Nanobody mutations against a DUF7704 domain-containing protein

The target is a DUF7704 domain-containing protein from Pleosporales: MTPSYTRIPNFYRLFFTYLDPLICVWGASMDFFLPSLVLSSHIPSPPVPDQGHIMVLTQRGGGMLDFGIVSAVLLRYTDDVNIWSIVQVACLTVDLAYYWSAWRVLGGQGRLSPGAWRAEDWASLGITVFAGAVRAAFLMGVGFGKEEGVKGVKGVKRQ

The starting nanobody, numbered sequentially along its chain, is: QVQLVESGGGSVQPGESLRLSCQASGRIFSFIRWAWYRQAPGKQRELVARIDEDGDAEYGDSAWGRFTISRDNTRNTVYLQMTSLNVEDTAVYYCNGLQKGIIPFRGDFSYWGRGTQVTVSS

The predicted pose of the binder on its target:
């Protein structure tokens, strides 16, 4: 029987060290420089950004850069599956907060039905749901190699 | 990617000794258990020795009294000192490392080397 290695599948490596950080940087850039566009993601005819919007989105953009740096740099630095898992749990809390905010905003607009969703709604939800699904799959071990069936140990003795 | 690399295999005569080494490559903290397994042609893989994080070693029947497992956590390496080798010890020797998982529903992670050939013949 040939042994196999347990390793992080290349899909997760590519997604979490390249794609997810790029999404974070892109999102942060919009938070910093395009608040009207950010507000329009789930609000048709959004309000003109006020000082409260600028303050909160600037801080949210900083948070997105934080996760982007951790995902791009720390996950290239180490292959420790436990460290990777901690990063995904942390990022998943941000995804959950997003789903809650979308539920509150779309619900207040009477637009929870997918038939009422604009392209902007589908794009934002779709990207975030996909990323959240990838994190959940990683945490559940989807796509990792199985440990070879270990044959029964005969006569294990302490020395 | 994490990879276990065995070394020290080769051909020896009966009664001689060999020392196998296995080192984890990649950025991994430590294993809670190291083990050596072997697989002779036509036979199932069998445990040779294992050593836990406290340094407590356990040996299979075929290795007891002749082989010694040890670990060096600073080099992330496990060793197998084999003495009084005989022809029945001819096999491919594989190292194995177990990393404790911190996600409650997922369990621990096992890593395997590619194996190193040990041949004992006169």
């Amino acid at each position: 029987m040939t042994p196999s290695y347990t390793r992080i599948p290349n899909f997760y490596r590519l997604f979490f060290t390249y794609l997810d950080p790029l999404i974070c940087v892109w999102g942060a850039s919009m938070d910093f420089f395009l608040p009207s566009l950010v507000l329009s993601s789930h609000i048709p005819s959004p309000p003109v950004p006020d000082q409260g919007h600028i303050m909160v989105l600037t801080q949210r953009g900083g948070g997105m850069l934080d996760f982007g740096i951790v995902s791009a740099v720390l996950l290239r630095y180490t292959d420790d599956v436990n460290i990777w898992s901690i990063v995904q749990v942390a990022c998943l809390t941000v995804d959950l907060a997003y789903y809650w905010s979308a539920w509150r905003v779309l619900g207040g607009q009477g637009r929870l039905s997918p038939g009422a969703w604009r392209a902007e709604d589908w794009a934002s939800l779709g990207i975030t749901v996909f990323a959240g699904a990838v994190r959940a799959a990683f945490l559940m071990g989807v796509g990792f190699g199985k440990e070879e069936g270990v044959k029964g140990v005969k006569g294990v003795k302490r020395q | 990617q994490v990879q276990l690399v065995e070394s020290g295999g080769g051909s020896v005569q009966p009664g001689e000794s060999l020392r196998l080494s296995c080192q984890a490559s990649g950025r991994i903290f430590s294993f809670i258990r190291w083990a050596w397994y072997r697989q002779a042609p036509g036979k199932q893989r069998e445990l040779v020795a294992r050593i836990d994080e406290d340094g407590d070693a356990e040996y299979g029947d075929s290795a007891w009294g002749r082989f010694t497992i040890s670990r060096d956590n600073t080099r992330n390496t496990v060793y197998l000192q084999m003495t009084s080798l005989n022809v029945e010890d001819t096999a491919v020797y594989y190292c194995n490392g177990l990393q404790k998982g911190i996600i409650p529903f997922r369990g621990d992670f096992s890593y395997w080397g590619r194996g190193t050939q040990v041949t004992v013949s006169s």

Every structure and effect described here comes from a computed model of the interface, not from a measurement.

1. The starting binder has no reliable pose, so its Arg27 in CDR1 and Gly101 in CDR3 have no known partners. Does the R27F, G101L variant retain, exceed or fall short of its predicted binding? It roughly retains it. Two added hydrophobic side chains leave the pose unresolved, and neither mutation is kept.

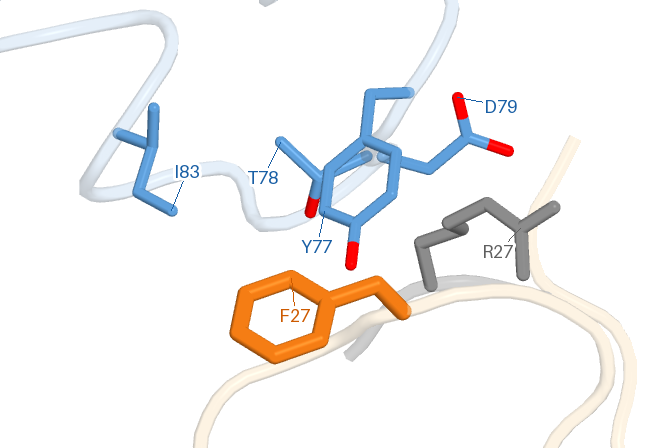
R27F is shown near the target's Tyr77, Thr78, Asp79 and Ile83, with the old side chain gray, the new one orange and target residues blue. Here and below, any dashes link polar atoms that lie close in one sampled model; a bond that most other predictions lack is treated as absent in the text.

2. The binder's Phe105, in CDR3, also has no assignable contacts. In which direction, if any, does F105L move predicted binding? There is no clear change. The pose remains uncertain, so this step says little about the position, and the parent sequence stays.

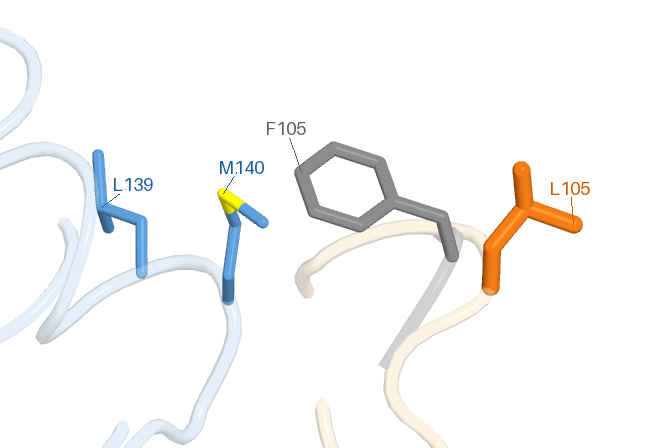
F105L is shown with the target's Leu139 and Met140.

3. Do R27K and F109L, at CDR1 and CDR3 positions with no established contacts, reduce predicted binding? No, they greatly increase it, and a pose emerges. Lys27 rests against the target's Tyr77 and hydrogen-bonds through its backbone to Thr78, while Leu109 packs against Thr6 and Val81. Leucine may fit there more easily than an aromatic ring, but the credit cannot be divided between the mutations. Both enter the parent sequence.

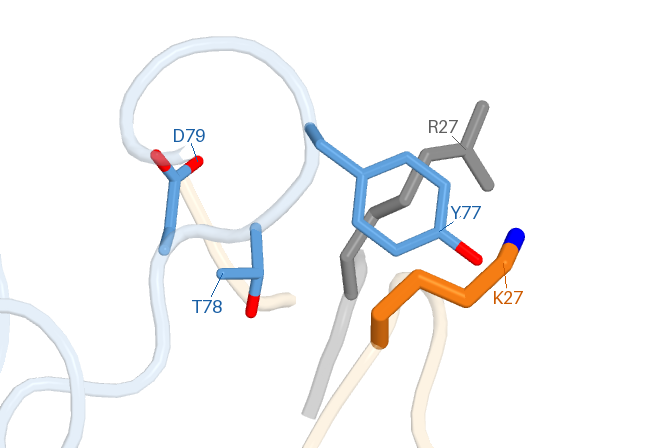
R27K is shown with the target's Tyr77, Thr78 and Asp79.

4. The binder's Gly101 now only grazes the target's Asn82. Is G101Y likely to gain or lose affinity? It is predicted to gain. Tyr101 lies against the target's helical Val81 and Ser85, and hydrogen-bonds to Ser85 and the backbone of Leu139. A ring with a polar tip probably suits this partly greasy, partly polar site. The binder's Arg106 and Trp112 also gain contacts, while Gln1, Val2 and Lys27 lose some. G101Y is carried forward.

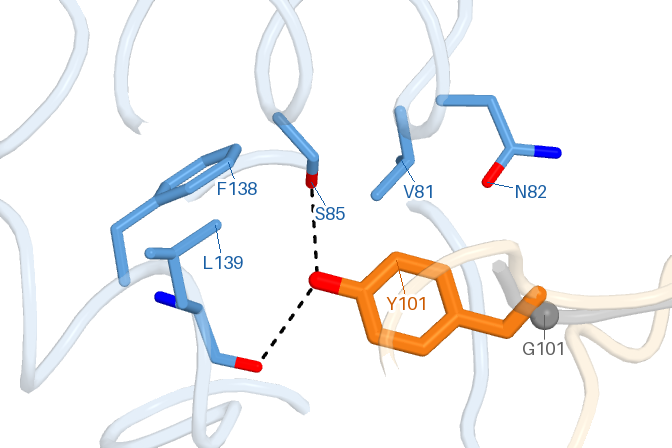
G101Y is shown with the target's Val81, Asn82, Ser85, Phe138 and Leu139.

5. In CDR3, Ile103 brushes the target's Ser85, Val89 and Leu139, and Phe105 sits against Met140. Following I103F and F105L, how does the binder compare with the parent sequence? It binds better in the model. Phe103 packs along a target helix at Ser85, Ile86 and Val89, and Leu105 reaches both Leu139 and Met140. The binder's Arg106 gains a hydrogen bond to Ser4, although Leu109 leaves Thr6. Fuller hydrophobic coverage is a plausible cause, but neither mutation is tested alone in this pose. Both are kept.

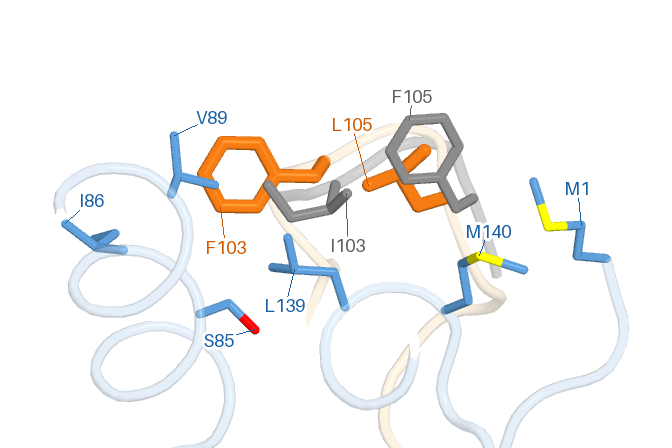
I103F and F105L are shown with the target's Met1, Ser85, Ile86, Val89, Leu139 and Met140.

6. The binder's Phe29, in CDR1, lightly touches the target's Asp80, while Ser110, in CDR3, pairs backbones with Ser4 and hydrogen-bonds to Glu147. Do F29I and S110F improve predicted binding? No, it gets worse. Ile29 remains marginal, and Phe110 packs against Tyr5 and Glu147 without either of serine's bonds. The binder's Asp61 also loses its salt bridge to Lys157. The contacts point to position 110 as the likelier cause, and the pair is dropped.

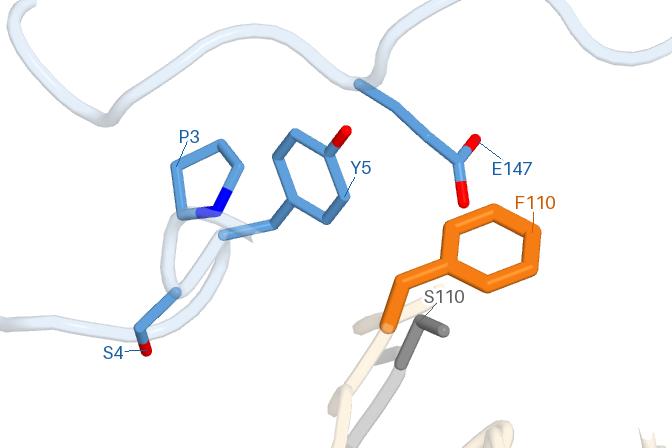
S110F is shown with the target's Pro3, Ser4, Tyr5 and Glu147.

7. Next to Ser110 and its bonds to the target's Ser4 and Glu147, the binder's Tyr111 leans on Thr6. Does the S110G, Y111E variant match, exceed or fall short of the parent sequence? Its predicted binding falls short. Gly110 keeps the backbone pairing but has no hydroxyl for Glu147, and Glu111 trades ring packing for a hydrogen bond to Thr6. Either loss could be responsible, and neither mutation is kept.

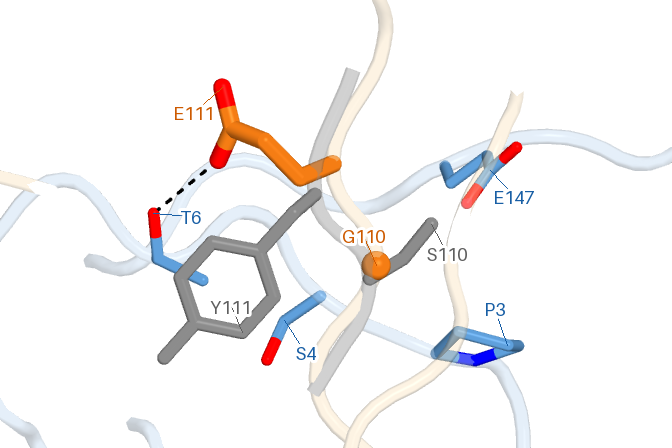
S110G and Y111E are shown with the target's Pro3, Ser4, Thr6 and Glu147.

8. Which way does predicted binding move when S110F alone replaces the serine bonded to the target's Ser4 and Glu147? It moves downward. Phe110 lies against Glu147 and makes a backbone hydrogen bond to Thr6, but both original bonds disappear, as do binder contacts with the target's Arg158 and Gln159. This mutation is thus enough for a decline without F29I, probably because a ring cannot replace a small hydrogen-bond donor beside a carboxylate. Ser110 stays.

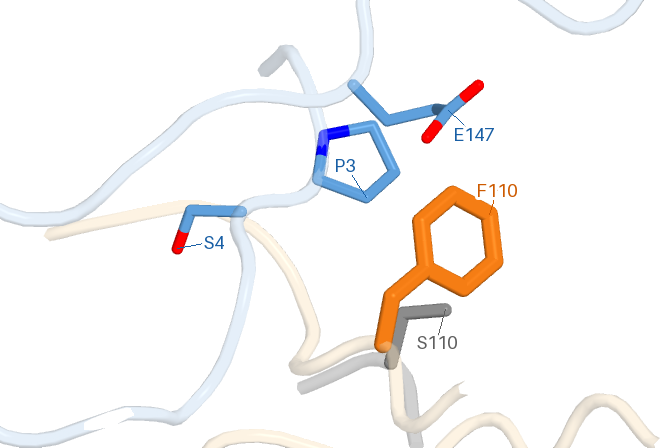
S110F is shown with the target's Pro3, Ser4 and Glu147.

9. In CDR3, Arg106 hydrogen-bonds to the target's Ser4 and stretches across Met140, Gly141 and Phe144, while Leu109 touches Val81. Do R106K and L109Q reduce predicted binding? Yes, sharply, and the model no longer places the binder reliably. Lysine keeps the charge but lacks arginine's flat, multiply bonding head, and glutamine puts a polar group where leucine met valine. Either could matter, and both are discarded.

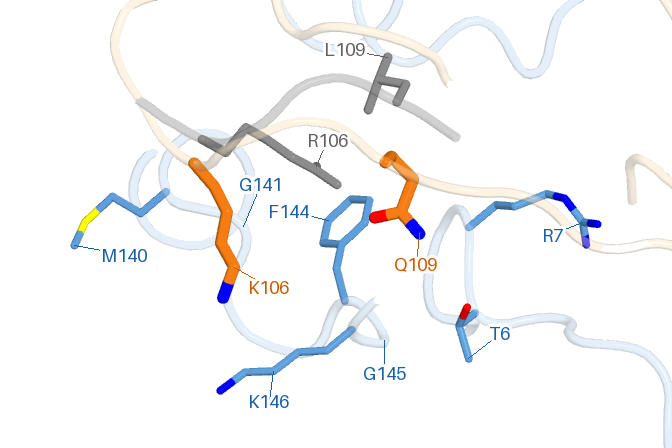
R106K and L109Q are shown with the target's Thr6, Arg7, Met140, Gly141, Phe144, Gly145 and Lys146.

10. The binder's Asp56, in CDR2, forms a salt bridge with the target's Arg158, and Arg106 links Ser4 to the region around Met140. Are D56E and R106S likely to gain or lose affinity? A large loss is predicted. Glu56 holds no stable contact despite its unchanged charge, and Ser106 merely skims Leu139, apparently too short to span the site. New CDR1 contacts with Thr78 and Asp80 do not compensate. The two effects cannot be separated, and the parent sequence stands.

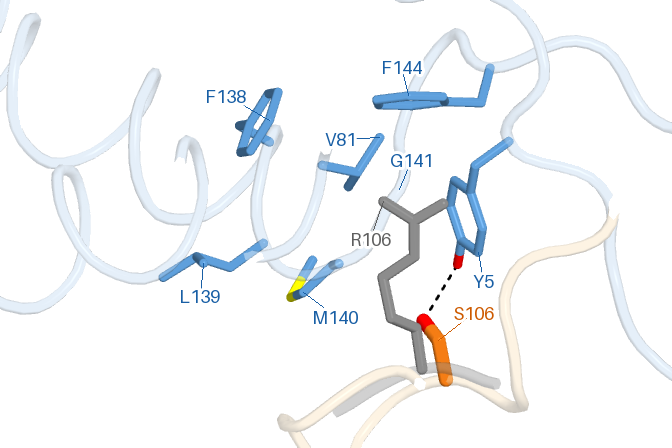
R106S is shown with the target's Tyr5, Val81, Phe138, Leu139, Met140, Gly141 and Phe144.

11. In CDR3, Leu98 rests on the target's Pro3, and Tyr101 connects Val81 and Ser85 with the backbone of Leu139. How does the binder compare with the parent sequence after L98N and Y101R? Its predicted binding is far worse, with no dependable pose. Both mutations replace a packing side chain with a more polar one, which may suit these surfaces poorly. Their separate costs are unknown, and neither is retained.

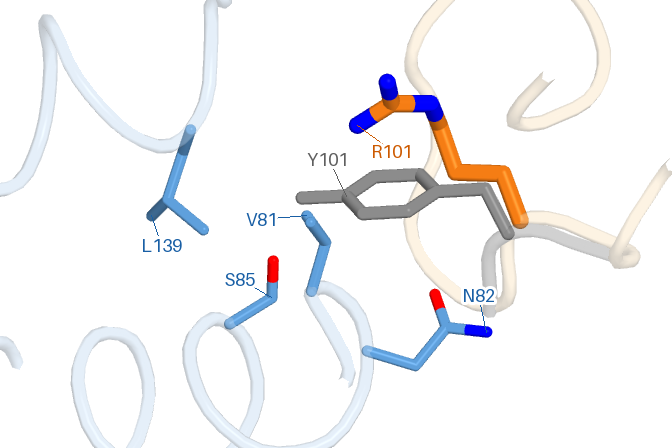
Y101R is shown with the target's Val81, Asn82, Ser85 and Leu139.

12. Does Y101K, replacing only that tyrosine at the target's Val81, Ser85 and Leu139, make the modelled binding better? No, it becomes much worse, and the pose is again unresolved. Even the earlier glycine allowed a pose, so the missing ring may not be the whole explanation. A positive charge is probably unwelcome at this uncharged site, which would also fit the arginine result. Tyr101 stays.

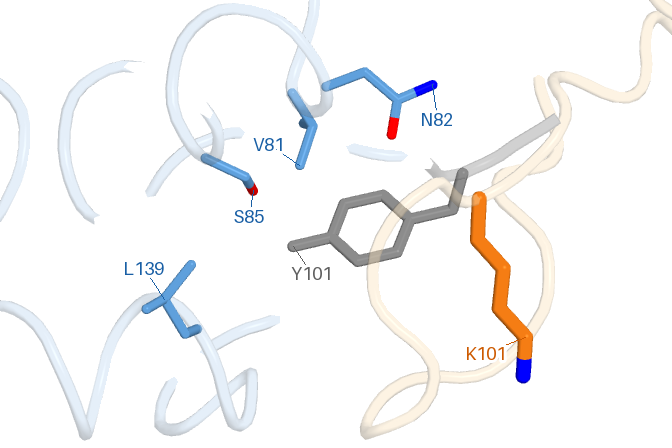
Y101K is shown with the target's Val81, Asn82, Ser85 and Leu139.

13. The binder's Ile102, in CDR3, packs against the target's Asn82 and Ile86 and bonds to Asn82 through its backbone, while Ser110 holds Ser4 and Glu147. Does the I102G, S110P variant retain, exceed or fall short of the parent sequence's predicted binding? It falls short. Gly102 keeps the backbone bond but loses the packing. Pro110 touches Tyr5 and Glu147, yet has neither a backbone NH nor a hydroxyl, and both of serine's bonds vanish. Each mutation may contribute, and both are dropped.

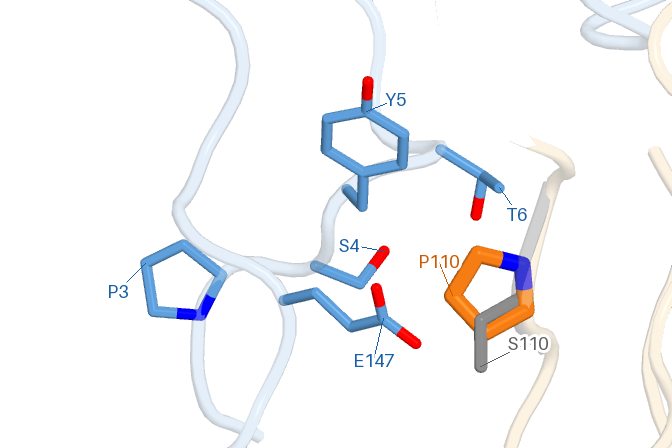
S110P is shown with the target's Pro3, Ser4, Tyr5, Thr6 and Glu147.

14. The binder's Arg106 bonds to the target's Ser4 while covering Met140, Gly141 and Phe144. In which direction does R106W move predicted binding? It moves steeply downward. Trp106 covers the same three residues and bonds to the backbone of Leu139, but the Ser4 link is lost. The pose shifts, and the binder's Asp61 parts from Gly155 and Lys157. Packing alone therefore seems insufficient, and arginine's combination of reach and hydrogen bonding may be what lysine, serine and tryptophan all miss. Arg106 stays.

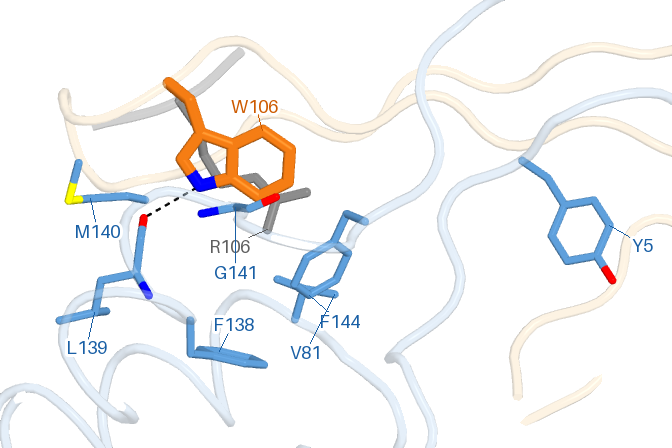
R106W is shown with the target's Tyr5, Val81, Phe138, Leu139, Met140, Gly141 and Phe144.

15. The binder's Tyr111 packs against the target's Thr6. Does Y111G reduce predicted binding? Yes, greatly. Gly111 makes only glancing contact with Ser4 and Tyr5, and the binder's Leu98 and Asp61 lose their packing on Pro3 and Gly155. One missing side-chain contact hardly explains so large a drop, so the ring may also brace CDR3, a role that glutamate might likewise fill poorly. The mutation is not kept.

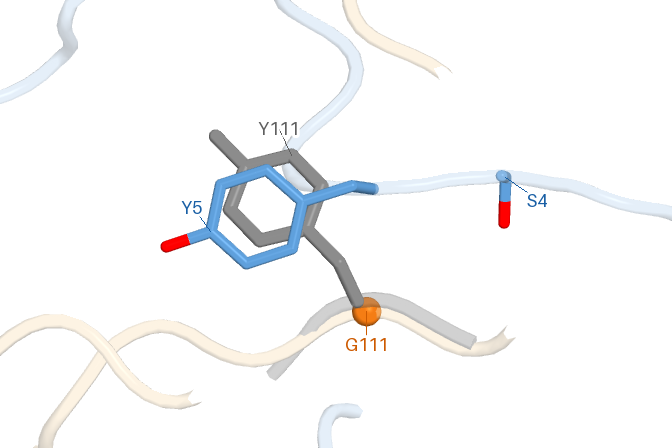
Y111G is shown with the target's Ser4 and Tyr5, with the old binder laid onto the new pose.

The best design comes from step 5 and carries R27K, G101Y, I103F, F105L and F109L. Its predicted binding is far better than the start's, though the modelled interface is only moderately certain. Its sequence is: QVQLVESGGGSVQPGESLRLSCQASGKIFSFIRWAWYRQAPGKQRELVARIDEDGDAEYGDSAWGRFTISRDNTRNTVYLQMTSLNVEDTAVYYCNGLQKYIFPLRGDLSYWGRGTQVTVSS

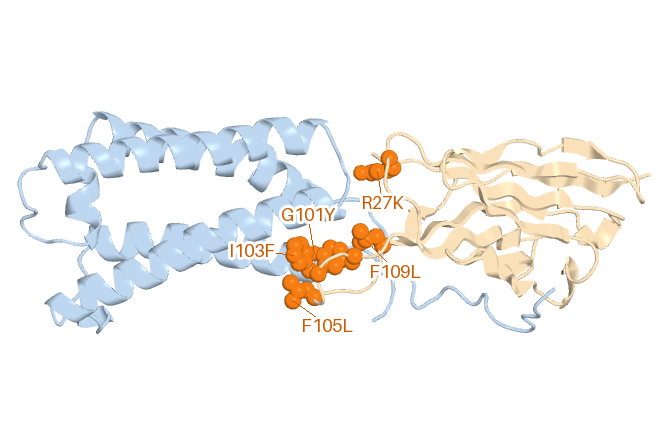
The whole final complex shows the target in pale blue, the binder in pale orange and side chains that differ from the start as orange spheres.

The predictions favor a CDR3 that covers the target's helical surface from Val81 to Val89, plus Leu139 and Met140. Tyrosine at binder position 101 supplies both packing and hydrogen bonds there. Hydrophobic Ile102, Phe103, Leu105 and Leu109 surround it, although their individual contributions to this pose are not isolated.

They also favor tying the target's N-terminal segment to the loop after Met140. Binder position 106 does best with arginine, which spans Ser4 and Phe144, and position 110 with serine, which bonds to Ser4 and Glu147. Position 111 prefers its aromatic ring against Thr6. Farther out, the binder's Asp56 and Asp61 pair with Arg158 and Lys157 in the target's tail, though these contacts come and go and are less certain.

The predictions argue against a positive charge at 101, a bulky ring at 106 or 110, and glycine at 111. Added packing does not appear to make up for losing the hydrogen bonds of Arg106 or Ser110.